The starting design was a 94-residue minibinder against a carbon-nitrogen hydrolase family protein from Zunongwangia. Its second strand paired with the target's N-terminal strand, while its fourth helix lay across the neighbouring sheet. All structures and effects on binding described here were computed, and none was tested experimentally.

Target sequence: MKIALAQLQSESGNIKANMAKHLDFITKAAKDKADFIVFPELSLTNYEPNLAKDLAFDENDGRLEIFKDYSAKYKIAIGLGLPLKMGNQIHIAMVIFKPKSNIQYYFKQYLHEDEVPFFSA

Starting binder sequence: GVSMKVEKEGGKKILIIDLNEKQEKALKKALKYFLEKQKNQDEEDLAEETIEKSKDKEIKEILKKIFDFYKDAKEFAQLAMSLNAEDDDDDDDQ

This is the structural model for those sequences.
């Protein structure tokens, strides 16, 4: 397996700009024939615990469909980070897109003390 | 050996690691140790411990390269989750 690790520098709370950056990295990783590209924790929003409520994605958020499309187009798995709202809880989520699979969500299990006021495990 | 390179283009930095099946399995196992131990340890200390506990020189070199690339144990955890993620609809059906 060829893995690509992206050193993406997120803009604080600027999801639209950060999404564009992700797509650029995915395209480059695909040119390098990577099977899997992994982005930093909370890469779609930057590390902004205080803004989590304002920045959180919903389940099946339509903004994520472009990453599903890119994964299928380039035959690359994508792992990226976002705050995810599930009911009244907000999780630090890792989201996986695969060419032939539904979007998968994984939650950070062991929060830092400074994350606990804003997120759930 | 292990093929690892950093690519930089237009201000983008990407670390590319080309793993055979044995190396992939061993890397996933080392990162799974990290995930299981996060509960009670400082993440930076745990990342160093994970690297030093690896008896495989190639895996140790890979883990060191990843840590140096990110310089942040949170990103080590993100990678560990990504590589050890399993889709419920693939393994449970077997």
């Amino acid at each position: 397996m060829k893995i690509a690790l992206a050193q993406l520098q997120s803009e604080s709370g600027n999801i639209k700009a950060n999404m564009a950056k992700h797509l650029d990295f995915i395209t480059k990783a695909a040119k390098d024939k990577a099977d899997f590209i992994v982005f930093p924790e909370l890469s779609l929003t930057n590390y902004e615990p205080n803004l989590a409520k304002d920045l959180a994605f919903d389940e099946n958020d339509g903004r994520l469909e472009i990453f599903k499309d890119y994964s299928a187009k380039y035959k690359i798995a994508i792992g990226l980070g976002l705050p995810l709202k599930m009911g009244n809880q907000i999780h630090i989520a890792m989201v996986i897109f695969k060419p032939k699979s539904n979007i998968q969500y994984y939650f950070k299990q062991y929060l830092h003390e400074d994350e606990v006021p804003f997120f759930s495990a | 050996g292990v093929s690892m390179k950093v690519e930089k283009e237009g201000g983008k930095k990407i670390l590319i690691i080309d793993l055979n099946e044995k190396q992939e399995k061993a890397l996933k196992k080392a990162l799974k140790y990290f995930l299981e131990k996060q509960k009670n340890q400082d993440e930076e200390d745990l990342a160093e411990e994970t690297i030093e506990k690896s008896k495989d020189k190639e895996i140790k070199e890979i883990l060191k390269k990843i840590f140096d690339f990110y310089k942040d144990a949170k990103e080590f955890a993100q990678l560990a989750m990504s590589l050890n993620a399993e889709d419920d609809d693939d393994d449970d059906d077997q």

Along the paired strands, binder Lys13, Leu15, Ile17 and Leu19 formed backbone hydrogen bonds with target Gln7, Leu5, Ile3 and Met1, respectively. Binder Glu7, Glu9, Lys12 and Ile14 faced the target helix carrying Phe25 and Lys28. The fourth helix covered target Phe36, Val38, Pro40, Met94 and Tyr106. This design served as the first running best.

Trial 1 combined Lys13Asp with Ile16Leu and ranked level with the running best, so neither change was kept. Asp13 retained the backbone hydrogen bond to target Gln7, which needs no particular side chain, but no longer packed against that residue. Leu16 stayed on target Ala4 and exchanged Lys2 for Asp32.

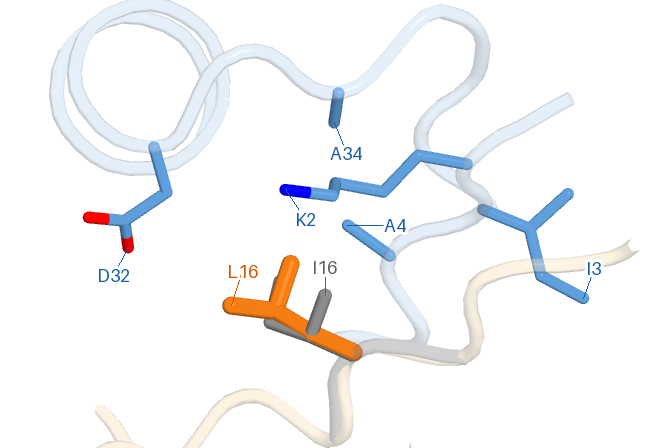
Ile16Leu near target Lys2, Ala4 and Asp32, with the old side chain in gray, the new one in orange and target residues in blue. Dashes in these pictures mark polar contacts in a single prediction; the description keeps to bonds found in a majority of the models.

In trial 2, Ile14Met and Lys39Tyr left predicted binding essentially unchanged. Met14 still lay against target Phe25 and Lys28, reaching Ala29 in place of Ala4, and Tyr39 rested on target Tyr110 as the lysine had. Both changes seemed to offer comparable packing, and they were set aside.

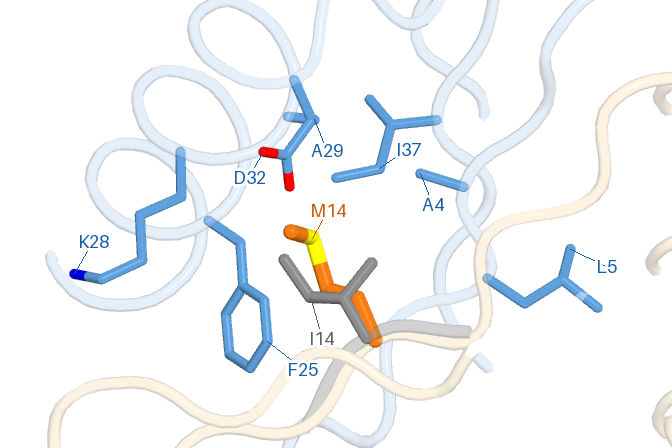
Ile14Met among target Ala4, Phe25, Lys28 and Ala29.

Lys13Gly and Glu24Lys, paired in trial 3, were predicted to weaken binding and were dropped. Gly13 kept only the backbone bond to target Gln7, while Lys24 still touched target Met1. Binder Ile14 and Ile17 lost their packing on target Lys28 and Ile3. Glycine favors strands poorly and may have loosened the pairing, although its effect could not be separated from the charge reversal.

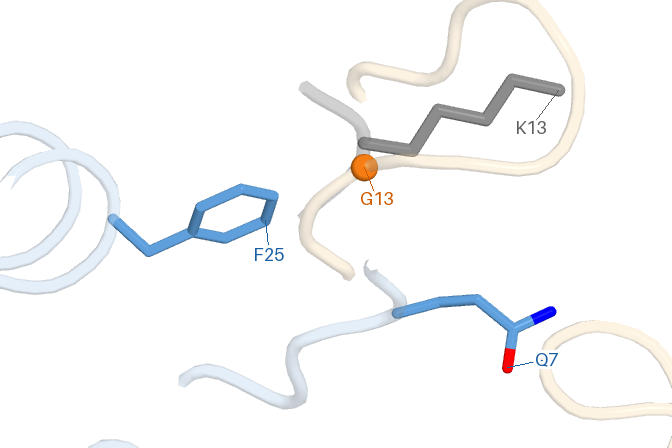
Lys13Gly beside target Gln7 and Phe25.

Trial 4 introduced Leu19Met and Gln78Met, with no clear shift in rank. Met19 added packing on target Ile3. In the fourth helix, Met78 stayed against target Pro40, Glu41 and Met94 but lacked the glutamine's hydrogen bond to the Phe39 backbone. Gain and loss may have cancelled, and the starting design remained the running best.

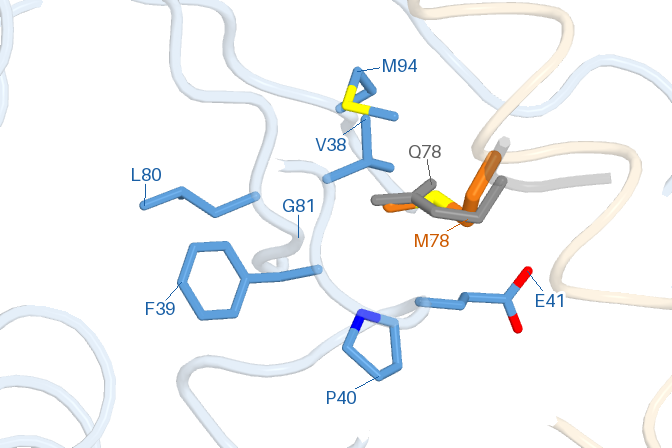
Gln78Met near target Phe39, Pro40, Glu41 and Met94.

Trial 5 brought back Lys13Asp, now with Ile14Tyr, and ranked lower. Asp13 again gave up packing on target Gln7. Tyr14 kept the isoleucine's partners and added a hydrogen bond to target Asp32, but binder Ile17 came away from target Ile3. Since Asp13 had been tolerated in trial 1, the tyrosine was the likelier cause, perhaps because its rigid ring fitted less easily between the target's strand and helix than isoleucine or methionine. The pair was discarded.

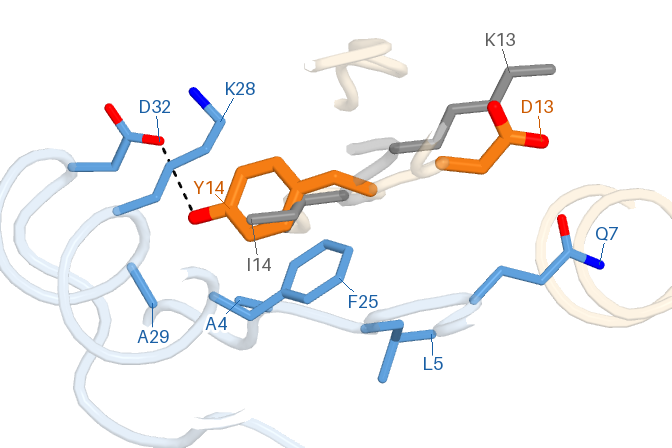
Ile14Tyr and Lys13Asp with target Ala4, Gln7, Phe25, Lys28 and Asp32.

Glu86Lys and Asp87Glu made little difference to predicted binding in trial 6 and were not retained. Both positions, at the end of the fourth helix, had lacked stable target contacts, and Glu87 still had none. Lys86 reached target Met1, Phe36 and Lys98, though placing a positive charge beside another lysine may have offset the added packing.

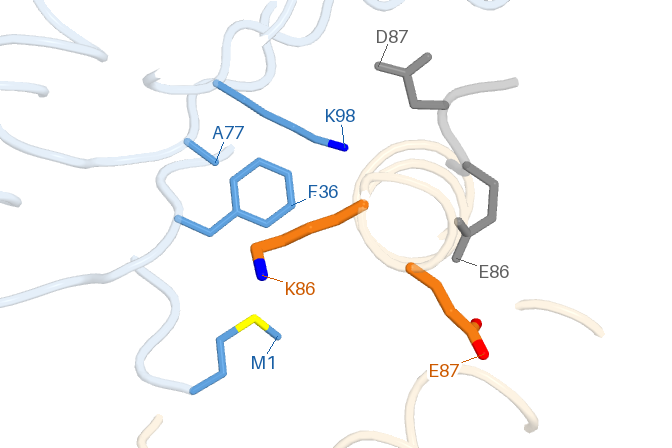
Glu86Lys and Asp87Glu near target Met1, Phe36 and Lys98, with the old binder overlaid on the new pose.

In trial 7, Tyr70Phe with Glu86His ranked alongside the running best, which stayed in place. Phe70, in the third helix, extended its packing from target Leu5 to Ala6 and Gln7. His86 met target Phe36 and made a backbone hydrogen bond to Lys98. Losses elsewhere, including the hydrogen bond from binder Glu75 to the target Glu41 backbone, possibly balanced these gains.

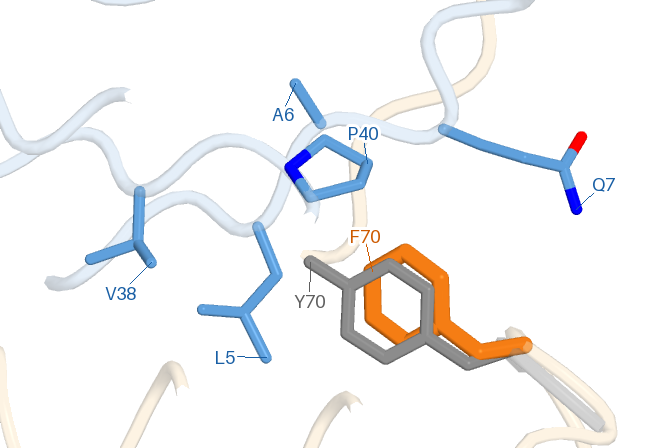
Tyr70Phe near target Leu5, Ala6 and Gln7.

Trial 8 joined Ser82Ala to Glu86Tyr and was predicted to strengthen binding, making it the new running best. Ala82 kept the serine's contacts with target Phe36, Val38 and Met94, now without a hydroxyl in that nonpolar patch. Tyr86 packed against target Met1, Phe36 and Ala77 and formed a backbone hydrogen bond to Lys98, while binder Ala85 gained contacts with target Ile96 and Lys98. A large, uncharged ring plausibly covered this surface better than lysine or histidine, but neither change was tried alone.

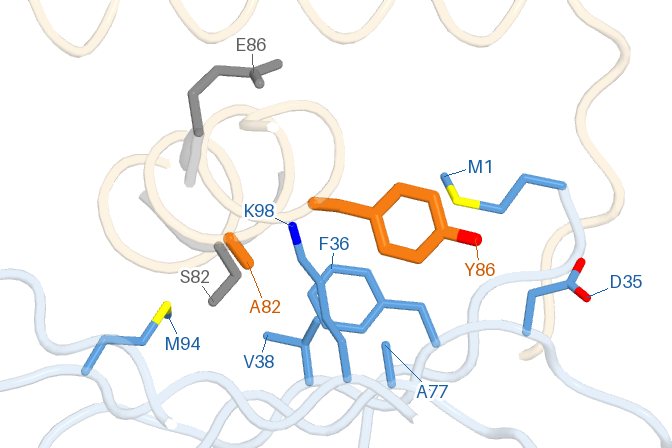
Ser82Ala and Glu86Tyr against target Met1, Phe36, Val38, Ala77, Met94 and Lys98.

Glu9Ile and Lys13Arg, added in trial 9, ranked about equal to this new design and were not adopted. Glu9, in the first strand, had by then only grazed target Lys28, whereas Ile9 packed on Asp24, Phe25 and Lys28. Arg13 added hydrogen bonding to target Gln7. Binder Ile14 shifted from target Lys28 to Ala29, and the contacts did not explain why the additions brought no benefit.

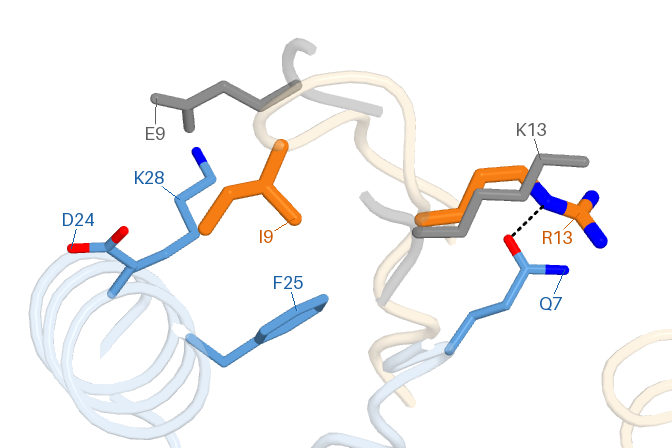
Lys13Arg and Glu9Ile near target Gln7, Asp24, Phe25 and Lys28.

Predicted binding also held steady in trial 10, with Leu35Lys and Asp87Ser. Lys35, in the first helix, brushed target Gln109 and Tyr110 much as the leucine had brushed Tyr110, and Ser87 lost a faint contact with target Lys98. Both positions appeared peripheral, and the changes were left out.

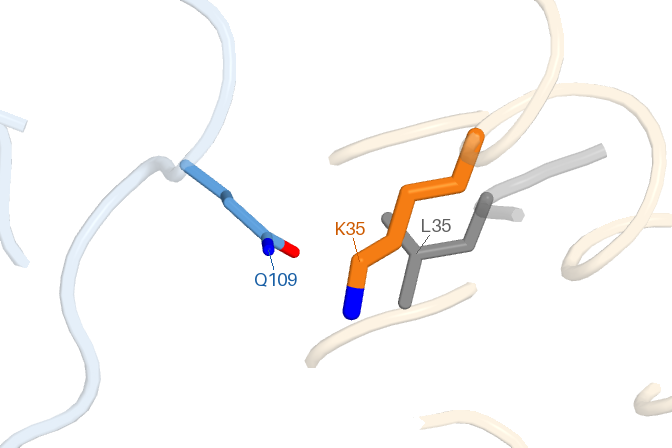
Leu35Lys beside target Gln109.

Trial 11 paired Asp18Gln with Leu19Met and did not move the ranking appreciably. Gln18 replaced a salt bridge to target Lys2 with simple packing, while Met19 preserved the backbone bond to target Met1. The charge pair at this end of the strand thus seemed dispensable. Neither change was carried forward.

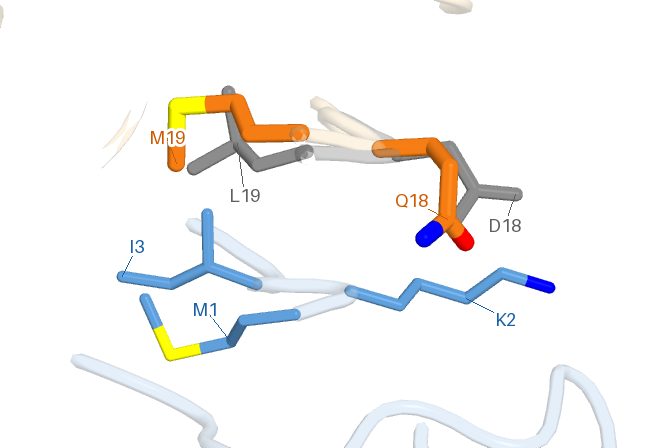
Asp18Gln and Leu19Met along target Met1, Lys2 and Ile3.

With Glu7Thr and Glu43Asn, trial 12 ranked about the same, leaving the running best intact. The short Thr7 gave up a salt bridge to target Lys28 but also removed a negative charge near target Asp32, two effects that may have compensated. Asn43, in the second helix, lost the glutamate's hydrogen bond to target His112.

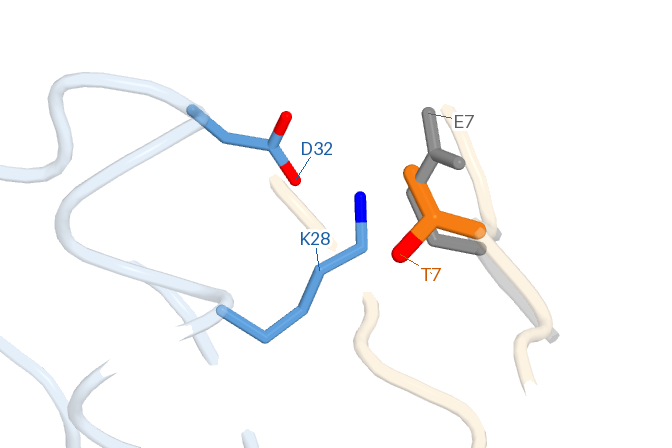
Glu7Thr facing target Lys28 and Asp32.

Leu15Ile and Leu83Lys were predicted to weaken binding sharply in trial 13 and were rejected. Ile15 kept its backbone bond to target Leu5 but no longer packed against it. Leu83 had lightly touched target Met1, Ile3 and Phe36, whereas Lys83 found no stable partner, and binder Gln78 lost its bond to the target Phe39 backbone. Branching close to the backbone at position 15, a charge beside the nonpolar patch, or both could have disturbed how strand and helix sat together.

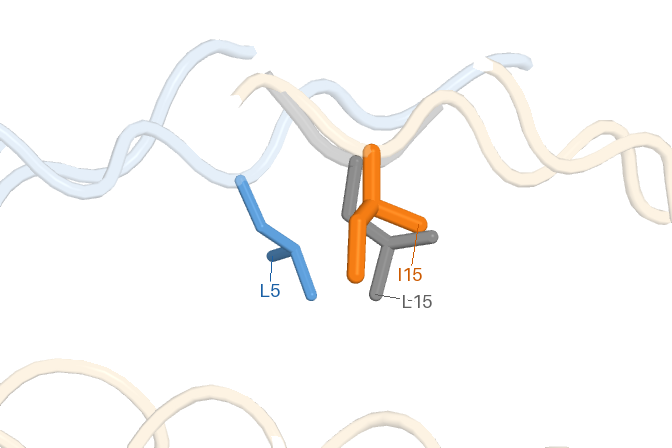
Leu15Ile opposite target Leu5.

In trial 14, Lys13Ala and Asn84Gln had no evident effect on rank and were not kept. Even the small Ala13 maintained both the backbone bond and the packing with target Gln7, suggesting that a long side chain was unnecessary there. Position 84 made no lasting target contact with either residue.

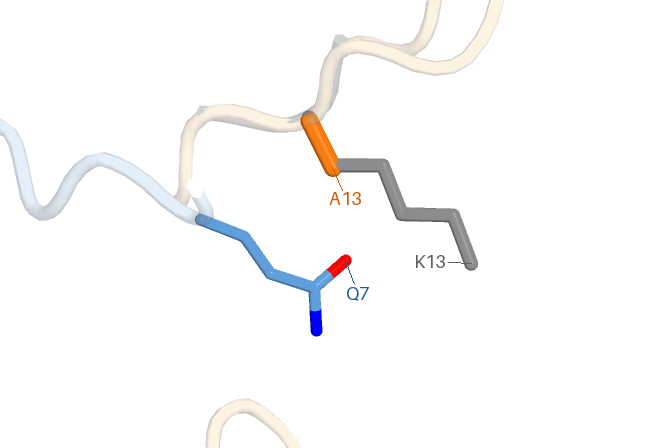
Lys13Ala next to target Gln7.

Trial 15, combining Glu9Phe and Glu43Gln, ranked higher and became the running best. Phe9 replaced a marginal contact with packing on target Asp24, Phe25 and Lys28, and binder Ile14 gained target Ala29 without losing Lys28. Gln43 gave up the hydrogen bond to target His112. The broad ring may have covered the target helix better than Ile9, which had reached the same residues, although a contribution from Gln43 could not be excluded.

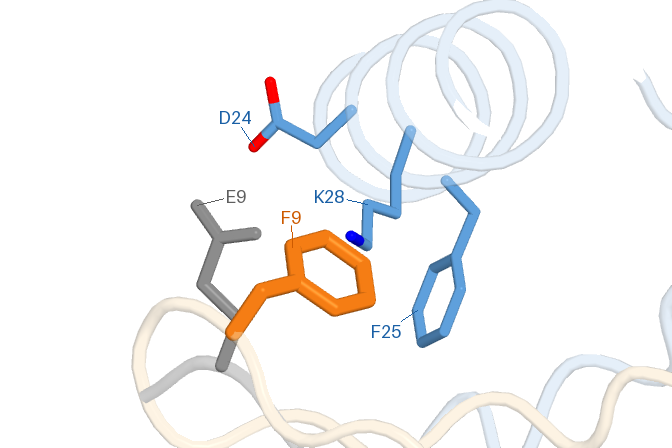
Glu9Phe against target Asp24, Phe25 and Lys28.

Lys12Trp and Leu79Tyr, in trial 16, ranked far lower and were discarded. Trp12 kept contact with target Phe25 and reached Leu8 and Gln9, but forfeited the lysine's salt bridge to Asp24. Tyr79 added target Ile3 to the leucine's partners, Leu5 and Val38, while binder Ile14 lost target Lys28 and Ala29. The missing charge pair, crowding by the larger rings, or a polar hydroxyl among nonpolar residues might each have contributed.

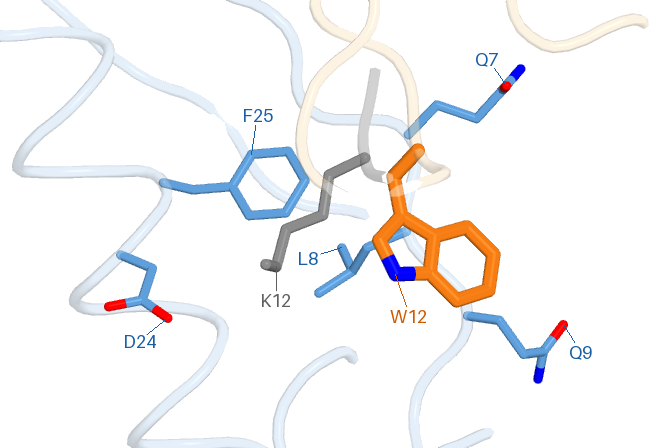
Lys12Trp near target Leu8, Gln9, Asp24 and Phe25.

The best design overall came from trial 15 and carried Glu9Phe, Glu43Gln, Ser82Ala and Glu86Tyr. It ranked far higher than the start, and its interface was predicted with confidence.

Final binder sequence: GVSMKVEKFGGKKILIIDLNEKQEKALKKALKYFLEKQKNQDQEDLAEETIEKSKDKEIKEILKKIFDFYKDAKEFAQLAMALNAYDDDDDDDQ

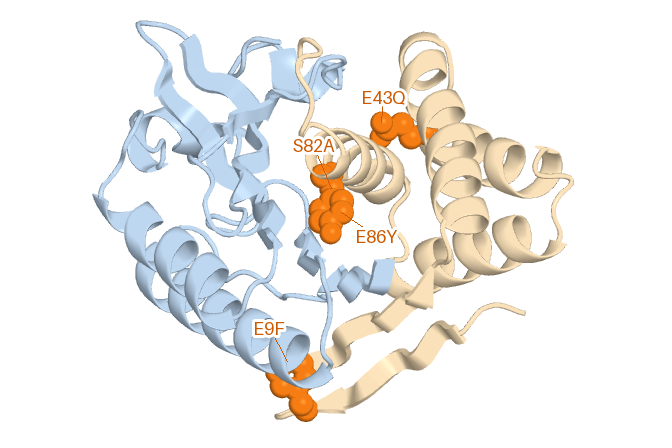
The final complex, with the target in pale blue, the binder in pale orange and side chains that differ from the start as orange spheres.

For this target, the predictions favored a binder strand paired through positions 13, 15, 17 and 19, with aliphatic side chains at 14 to 17, and a helix presenting a nonpolar face to target Phe36, Val38 and Met94. That face carried leucine at 79 and 83, methionine at 81 and a small alanine at 82. Higher-ranked designs also had aromatic rings at the edges, Phe9 on the target helix and Tyr86 over target Met1, Phe36 and Ala77, each introduced with a second change. Binder positions 7, 18, 35, 84 and 87 tolerated the substitutions tried, as did position 13 with alanine or arginine.

The predictions argued against glycine in the paired strand, bulky rings at 12, 14 or 79, isoleucine at 15, and lysine at 24 or 83, though each of these warnings rested on a paired change. Added contacts alone did not ensure a higher rank; the favored designs extended nonpolar coverage while preserving the packing of the central strand and helix.